# Fitting a nanobody to the helical face of a PadR domain

How does a binder grip a surface that is both greasy and charged? The site considered here mixes leucine, valine and proline with several arginines, mostly on helices. A partner has to cover the nonpolar parts while leaving the charged groups with water or a suitable counterpart.

The target is a PadR N-terminal domain-containing transcription regulator from a Thermoproteota archaeon, and the binder is a nanobody (VHH). All structures and binding effects described here are computed predictions, not measurements.

Target sequence: MAPGRGPEMGRRWRWGARGAGLYGLYPTLVLLMISKGHTHGYEIKRRIEELTGSPLPEGLIYVTLRRLEASGLVVSTPVPGDPRGKRVYQLTPAGWQVLSARLAELRAMKGFIDAVLRFYEGGP

Starting nanobody: QVQLQESGGGLVQAGGSLRLSCAASGRTFSIRIMGWFRKAPGKEREFVAAIRWSDGSTYYADSVKGRFAFSRDNAKNTVYLQMNSLKPEDTAVYYCVADDFFNVVSPNPEAYLYWGQGTQVTVSS

Residues are numbered sequentially along each chain, not by an antibody scheme. In the starting model, the nanobody's CDR3 loop supplies most of the interface, with help from CDR1 and the framework. Every mutation is in the nanobody, and each mutant is built from and compared with the running best, initially the starting design.

## The nonpolar patch and target Arg67

Q: What is the predicted net effect on binding when the running best is altered to give the Phe101Tyr + Leu113Phe mutant?

A: A net loss. In the running best, CDR3's Phe101 nestles among target Pro27, Thr28, Leu31, Leu68, Leu73, Val98 and Arg102, and makes a backbone hydrogen bond to that arginine. Binder Leu113, also in CDR3, rests against target Arg67. The mutant cannot be placed reliably on the target, so its contacts are unknown, and this pair alone cannot show which mutation is responsible.

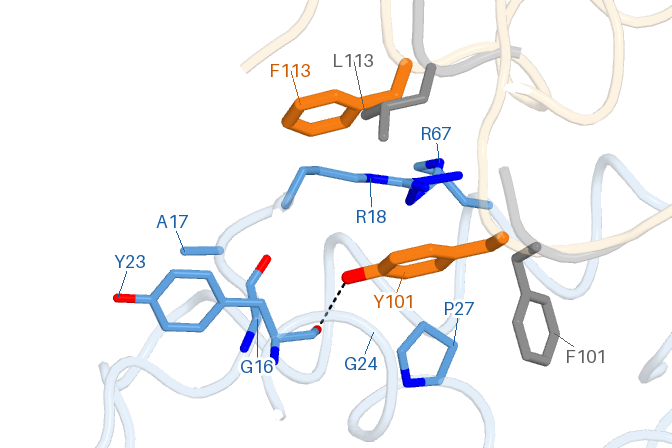
Phe101Tyr + Leu113Phe near target Tyr23, Pro27 and Arg67, with old side chains in gray, new ones in orange and target residues in blue. The close-ups each come from a single predicted structure, whose polar contacts are dashed; the text follows the consensus of the predictions, so the two can differ.

Q: Classify the predicted effect of Phe101Tyr alone on affinity: enhancing, neutral or detrimental?

A: Detrimental, again without a dependable model of the complex. Tyrosine adds only a hydroxyl to the ring, but that group needs both room and a hydrogen-bonding partner. The largely nonpolar patch around binder Phe101 probably offers too little of either.

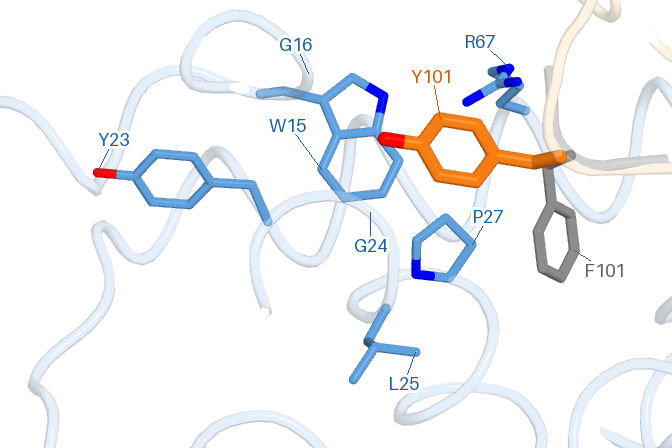
Phe101Tyr, shown with target Tyr23, Gly24, Pro27 and Arg67.

## The rim and the end of CDR3

Q: Is binding predicted to be tighter or looser after Arg27Lys + Tyr112Asp?

A: Much looser. Binder Arg27, in CDR1, only grazes target Ala20, and Tyr112, in CDR3, has no consistent contact with the target. The mutant's position is uncertain, and these sparse contacts do not explain the loss. One possibility is that Tyr112 supports the loop's shape in a way that a small, charged aspartate cannot.

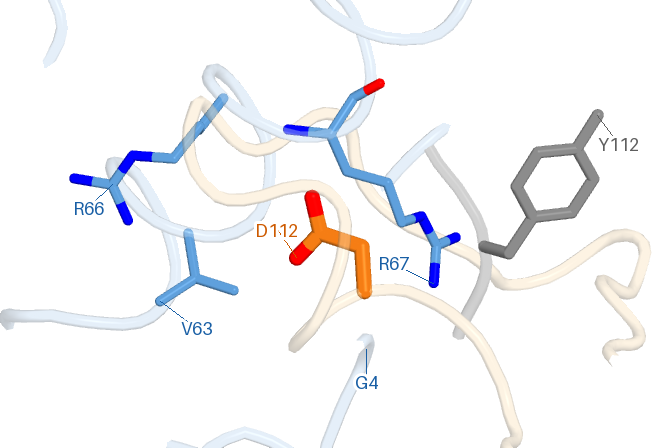
Tyr112Asp overlaid on the running best's pose, near target Val63, Arg66 and Arg67.

Q: True or false: with Leu113Ser, the nanobody is predicted to bind less well than the running best.

A: True, and by a wide margin. Binder Leu113 lies against target Arg67, a residue whose charged tip sits on a hydrocarbon stalk that can make nonpolar contacts. Serine is short and polar, and presumably cannot supply the same cover, although no trustworthy pose emerges to confirm this.

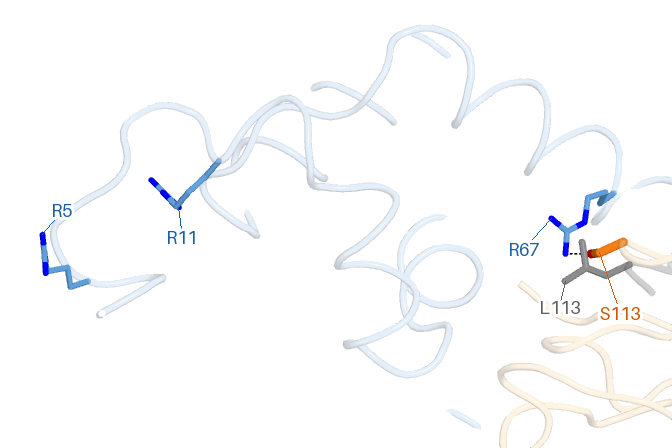
Leu113Ser, shown with target Arg5, Arg11 and Arg67.

## CDR1 and the target's Arg102–Glu105 pair

Q: Is Arg32Lys + Leu113Tyr predicted to disrupt association with the target?

A: Yes, severely. Arg32, in CDR1, forms a salt bridge with target Glu105 and lies against target Arg102 despite their like charges. Lysine keeps the charge but lacks arginine's flat guanidinium group, while tyrosine puts a bulky ring where binder Leu113 meets target Arg67. Either could matter, and the mutant's placement is too doubtful to say more.

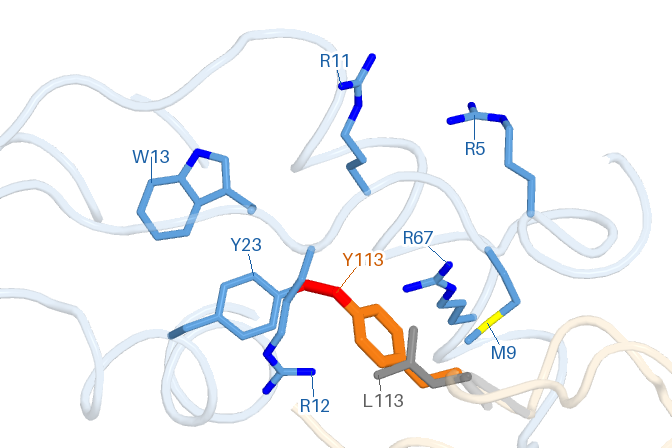
Leu113Tyr, shown with target Arg11, Trp13, Tyr23 and Arg67.

Q: What net effect on binding is predicted for Arg32Lys + Tyr114Trp?

A: A net loss. Binder Lys32 keeps neither of arginine's contacts with target Glu105 and Arg102, and CDR3 position 114 makes no lasting target contact as either tyrosine or tryptophan. The nanobody also shifts. Its Phe101 leaves target Thr28, Leu31 and Leu73 and meets Arg67, while its Phe102 moves onto target Pro27 and Leu31. Positive charge at binder position 32 seems insufficient to hold the original arrangement, though Tyr114Trp may share the blame.

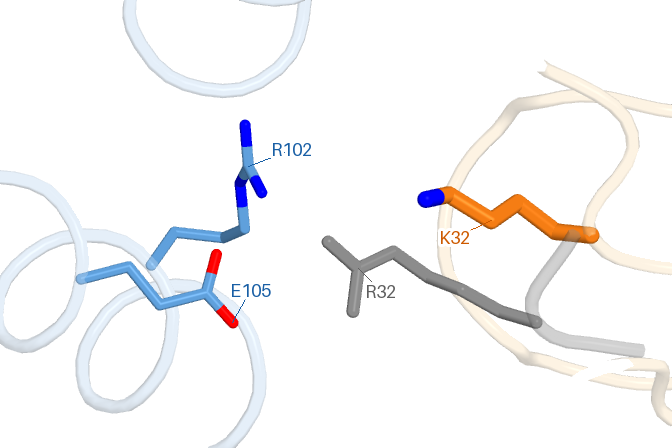
Arg32Lys, shown with target Arg102 and Glu105.

Q: Is Arg32Gln expected to be enhancing, neutral or detrimental to affinity?

A: Detrimental. This single mutation isolates binder position 32, though it yields no reliable pose. Glutamine can make hydrogen bonds but cannot form a salt bridge with target Glu105. Since the lysine mutants also fall short, arginine's reach and shape may count alongside its charge.

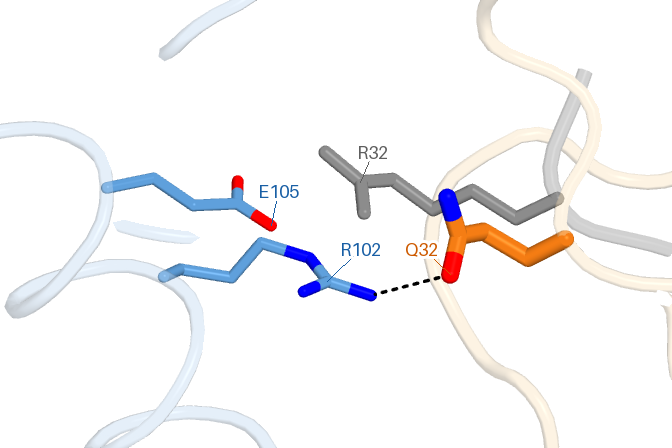
Arg32Gln beside target Arg102 and Glu105.

## CDR3 around target Ala70 and the nonpolar patch

Q: Tighter or looser predicted binding after Asn103Gln + Ser106Gly?

A: Far looser. Binder Asn103 has no persistent target contact, whereas Ser106 hydrogen-bonds to the backbone of target Ala70. Glycine removes the hydroxyl and makes the loop more flexible, which is a plausible cause. However, the complex is not modelled with confidence, and a contribution from Asn103Gln cannot be excluded.

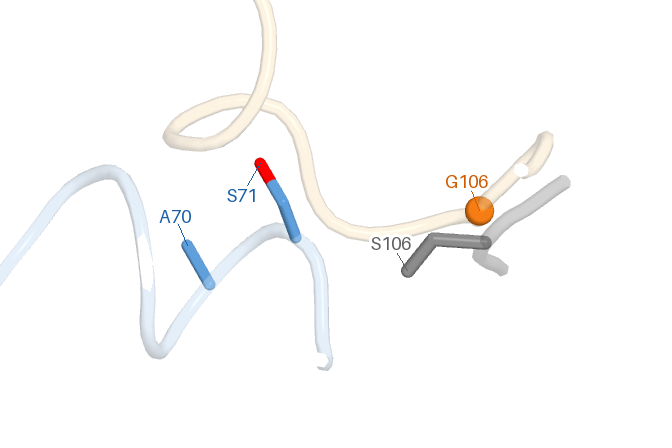
Ser106Gly near target Ala70 and Ser71.

Q: True or false: Asn108Leu + Leu113Phe is predicted to weaken binding.

A: True. In the running best, CDR3's Asn108 touches target Ala70 and Leu113 touches target Arg67. Both replacements add nonpolar surface, but that helps only if the new shapes fit, and here no convincing arrangement is found. The two effects cannot be separated.

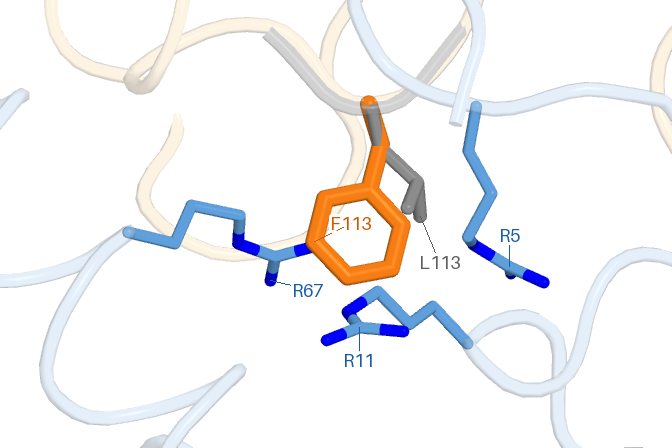
Leu113Phe overlaid on the running best's pose, near target Arg5, Arg11 and Arg67.

Q: Does Phe101Leu + Asn108His disrupt the predicted association?

A: Yes, it does. Leucine keeps binder position 101 nonpolar but may fill the patch between target Pro27, Leu68 and Val98 less completely than a flat ring. Histidine brings a ring to binder position 108, beside target Ala70. With two mutations and an unresolved pose, neither can be singled out.

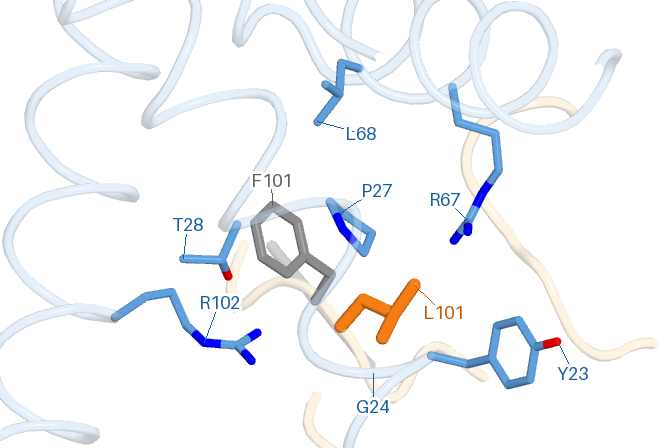
Phe101Leu, shown with target Pro27, Thr28, Leu68 and Arg102.

Q: What is the computed net effect of Asn108Ser on binding?

A: A large net loss, with no dependable pose. The modest contact between binder Asn108 and target Ala70 hardly explains so large an effect. Asparagine often stabilizes turns through local hydrogen bonds, so it may help shape CDR3. That would also fit the losses in the mutants carrying leucine or histidine here.

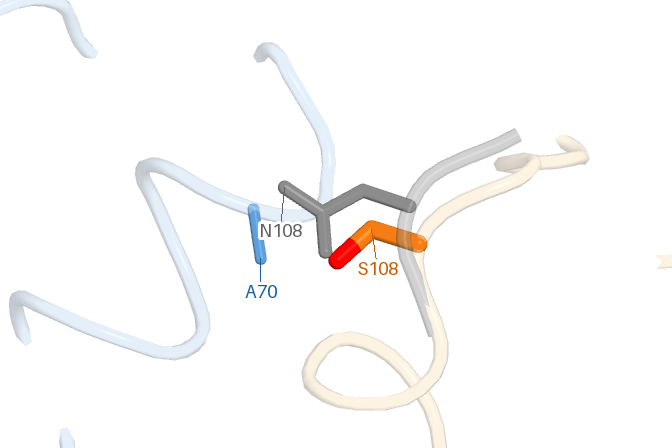
Asn108Ser beside target Ala70.

## Charged positions in CDR1 and CDR3

Q: Classify the predicted effect of Arg32Asp on affinity: enhancing, neutral or detrimental?

A: Detrimental. On paper, aspartate could attract target Arg102, but it gives up the salt bridge with target Glu105 and could repel that residue. It is also much shorter than arginine. The pose is uncertain, but the result adds to the case that binder position 32 suits a long, flat-tipped cation.

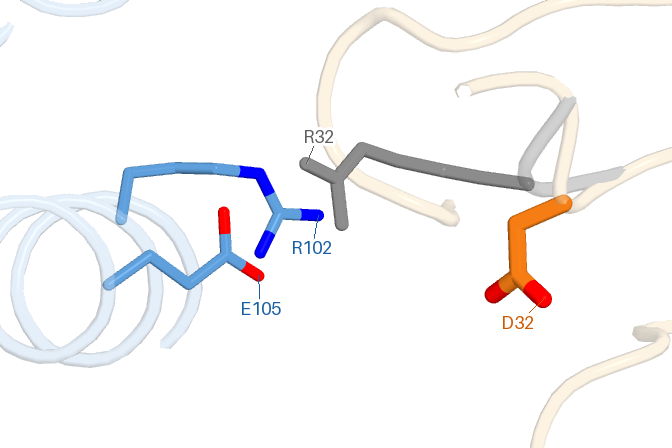
Arg32Asp overlaid on the running best's pose, beside target Arg102 and Glu105.

Q: Should we expect tighter or looser binding after Asp100Pro?

A: Much looser. CDR3's Asp100 only brushes target Arg67, but it sits between binder Asp99, which forms a salt bridge with that arginine, and Phe101. Proline removes a negative charge and restricts the backbone, so it could disturb both neighbours. The mutant gives no reliable structure in which to check this.

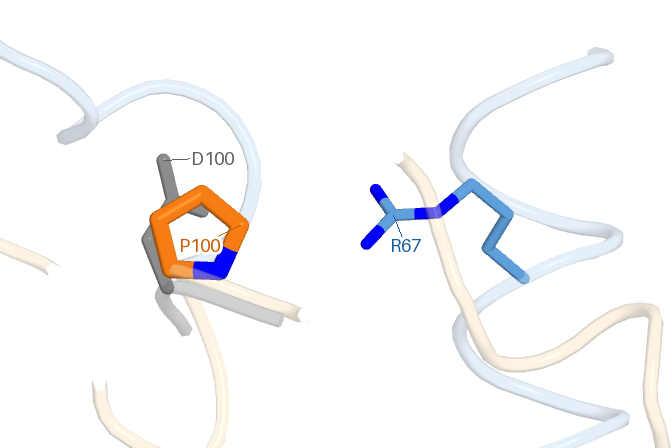
Asp100Pro next to target Arg67.

## The middle of CDR3 and target Ser71 and Leu73

Q: True or false: with Phe102Tyr, the nanobody is predicted to bind less well than the running best.

A: False; it is predicted to bind better. Binder Phe102 touches target Ser71, and the tyrosine keeps that contact while reaching target Leu73 and Val98. The pose shifts too, so the gain could come from the new contacts, from a polar group suiting this spot, or from the nanobody settling differently. Phe102Tyr is carried forward in the new running best.

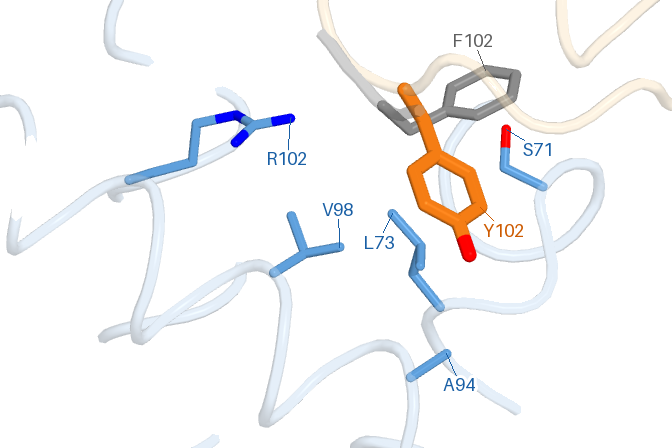
Phe102Tyr, shown with target Ser71, Leu73, Ala94 and Val98.

Q: Is Asp100Met + Phe101Trp predicted to disrupt association?

A: Yes, strongly. In the current running best, binder Asp100 forms a salt bridge with target Arg67, which methionine cannot do. Tryptophan may also be too large for the patch that binder Phe101 occupies. The mutant has no credible placement, and either mutation or both could be responsible.

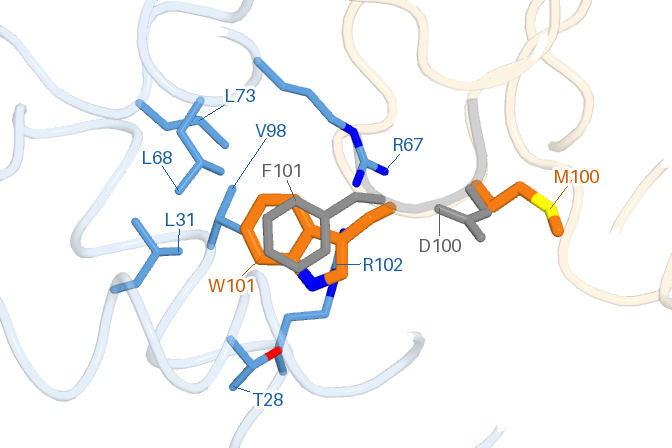
Asp100Met + Phe101Trp overlaid on the running best's pose, among target Leu31, Arg67, Leu68, Leu73 and Val98.

Q: What is the predicted net effect on binding of Arg27Ser + Tyr102Ser?

A: A net gain. Binder position 27 loses its faint touch on target Ala20. Binder Ser102 only skims target Ser71, Leu73 and Arg102, giving up tyrosine's closer contacts, while binder Val104 now rests on target Leu73.

A ring at binder position 102 thus appears dispensable, and a smaller residue may let Val104 move in. Removing Arg27 could also ease repulsion from this arginine-rich target. Neither mutation is tested alone, so the credit belongs to the pair, and both are carried forward in the new running best.

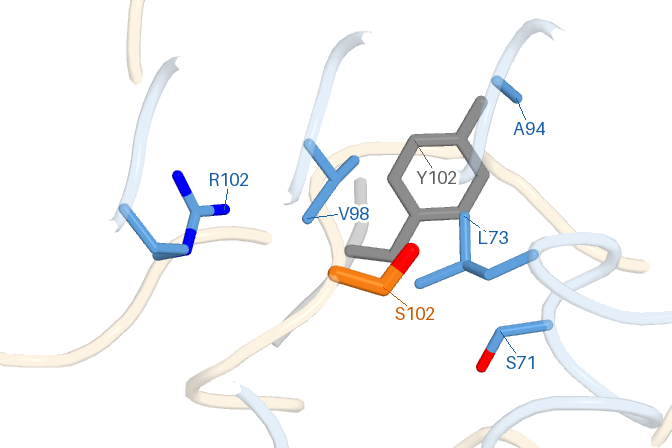
Tyr102Ser, shown with target Ser71, Leu73, Val98 and Arg102.

Q: Is Ser106Lys predicted to be enhancing, neutral or detrimental to affinity?

A: Strongly detrimental. Binder Ser106 hydrogen-bonds to the backbone of target Ala70, whereas the lysine lies against target Ser71 instead. The pose shifts, and binder Val104 loses its contact with target Leu73. Together with the earlier glycine mutant, this suggests that a short hydroxyl side chain helps pin the loop to the helix.

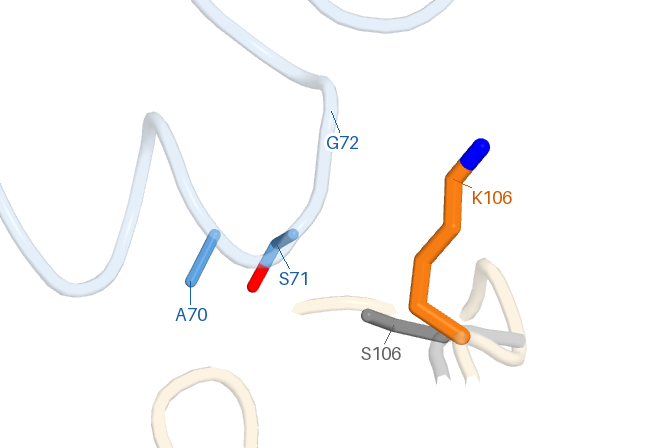
Ser106Lys near target Ala70, Ser71 and Gly72.

## What this target wants from a binder

The best design overall carries Arg27Ser + Phe102Ser relative to the start. It is predicted to bind far better than the starting nanobody, although its modelled interface is only moderately confident.

Final nanobody: QVQLQESGGGLVQAGGSLRLSCAASGSTFSIRIMGWFRKAPGKEREFVAAIRWSDGSTYYADSVKGRFAFSRDNAKNTVYLQMNSLKPEDTAVYYCVADDFSNVVSPNPEAYLYWGQGTQVTVSS

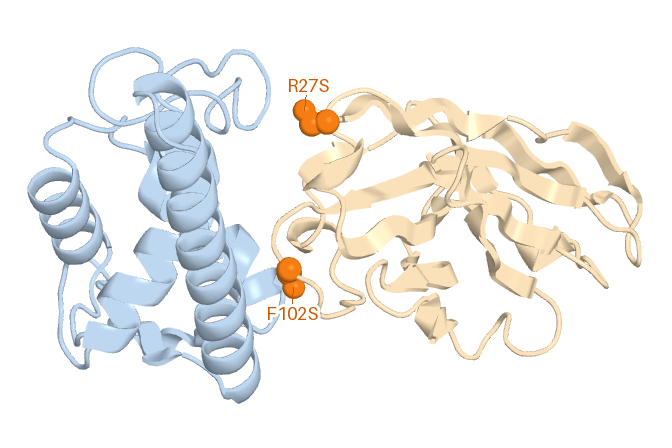
The final complex, with the target in pale blue, the nanobody in pale orange and side chains that differ from the start as orange spheres.

The predictions favor phenylalanine at binder position 101, seated in the patch that includes target Pro27, Leu31, Leu68, Leu73 and Val98. Tyrosine is disfavored there, and mutants containing leucine or tryptophan also lose ground, though each carries a second mutation.

Around this anchor, the models favor binder Arg32 facing target Glu105 and Arg102. Target Arg67 is met by salt bridges from binder Asp99 and Asp100 and by nonpolar contact from Leu113. At target Ala70, the preference is for binder Ser106 to make the backbone hydrogen bond, with Asn108 alongside. Binder Glu110 against target Arg66, Ala111 against target Ala70 and Ser71, and Val104 against target Leu73 complete the interface, but these residues are never mutated.

The room for improvement appears at the edge of the patch. Binder position 102 does better as tyrosine than as phenylalanine, and better again as serine when paired with Ser27. The predictions argue against shortening, neutralizing or reversing the charge of binder Arg32, putting proline at 100, placing lysine at 106, or shrinking 108 or 113 to serine. They also caution against assuming that a residue with little target contact is free to change.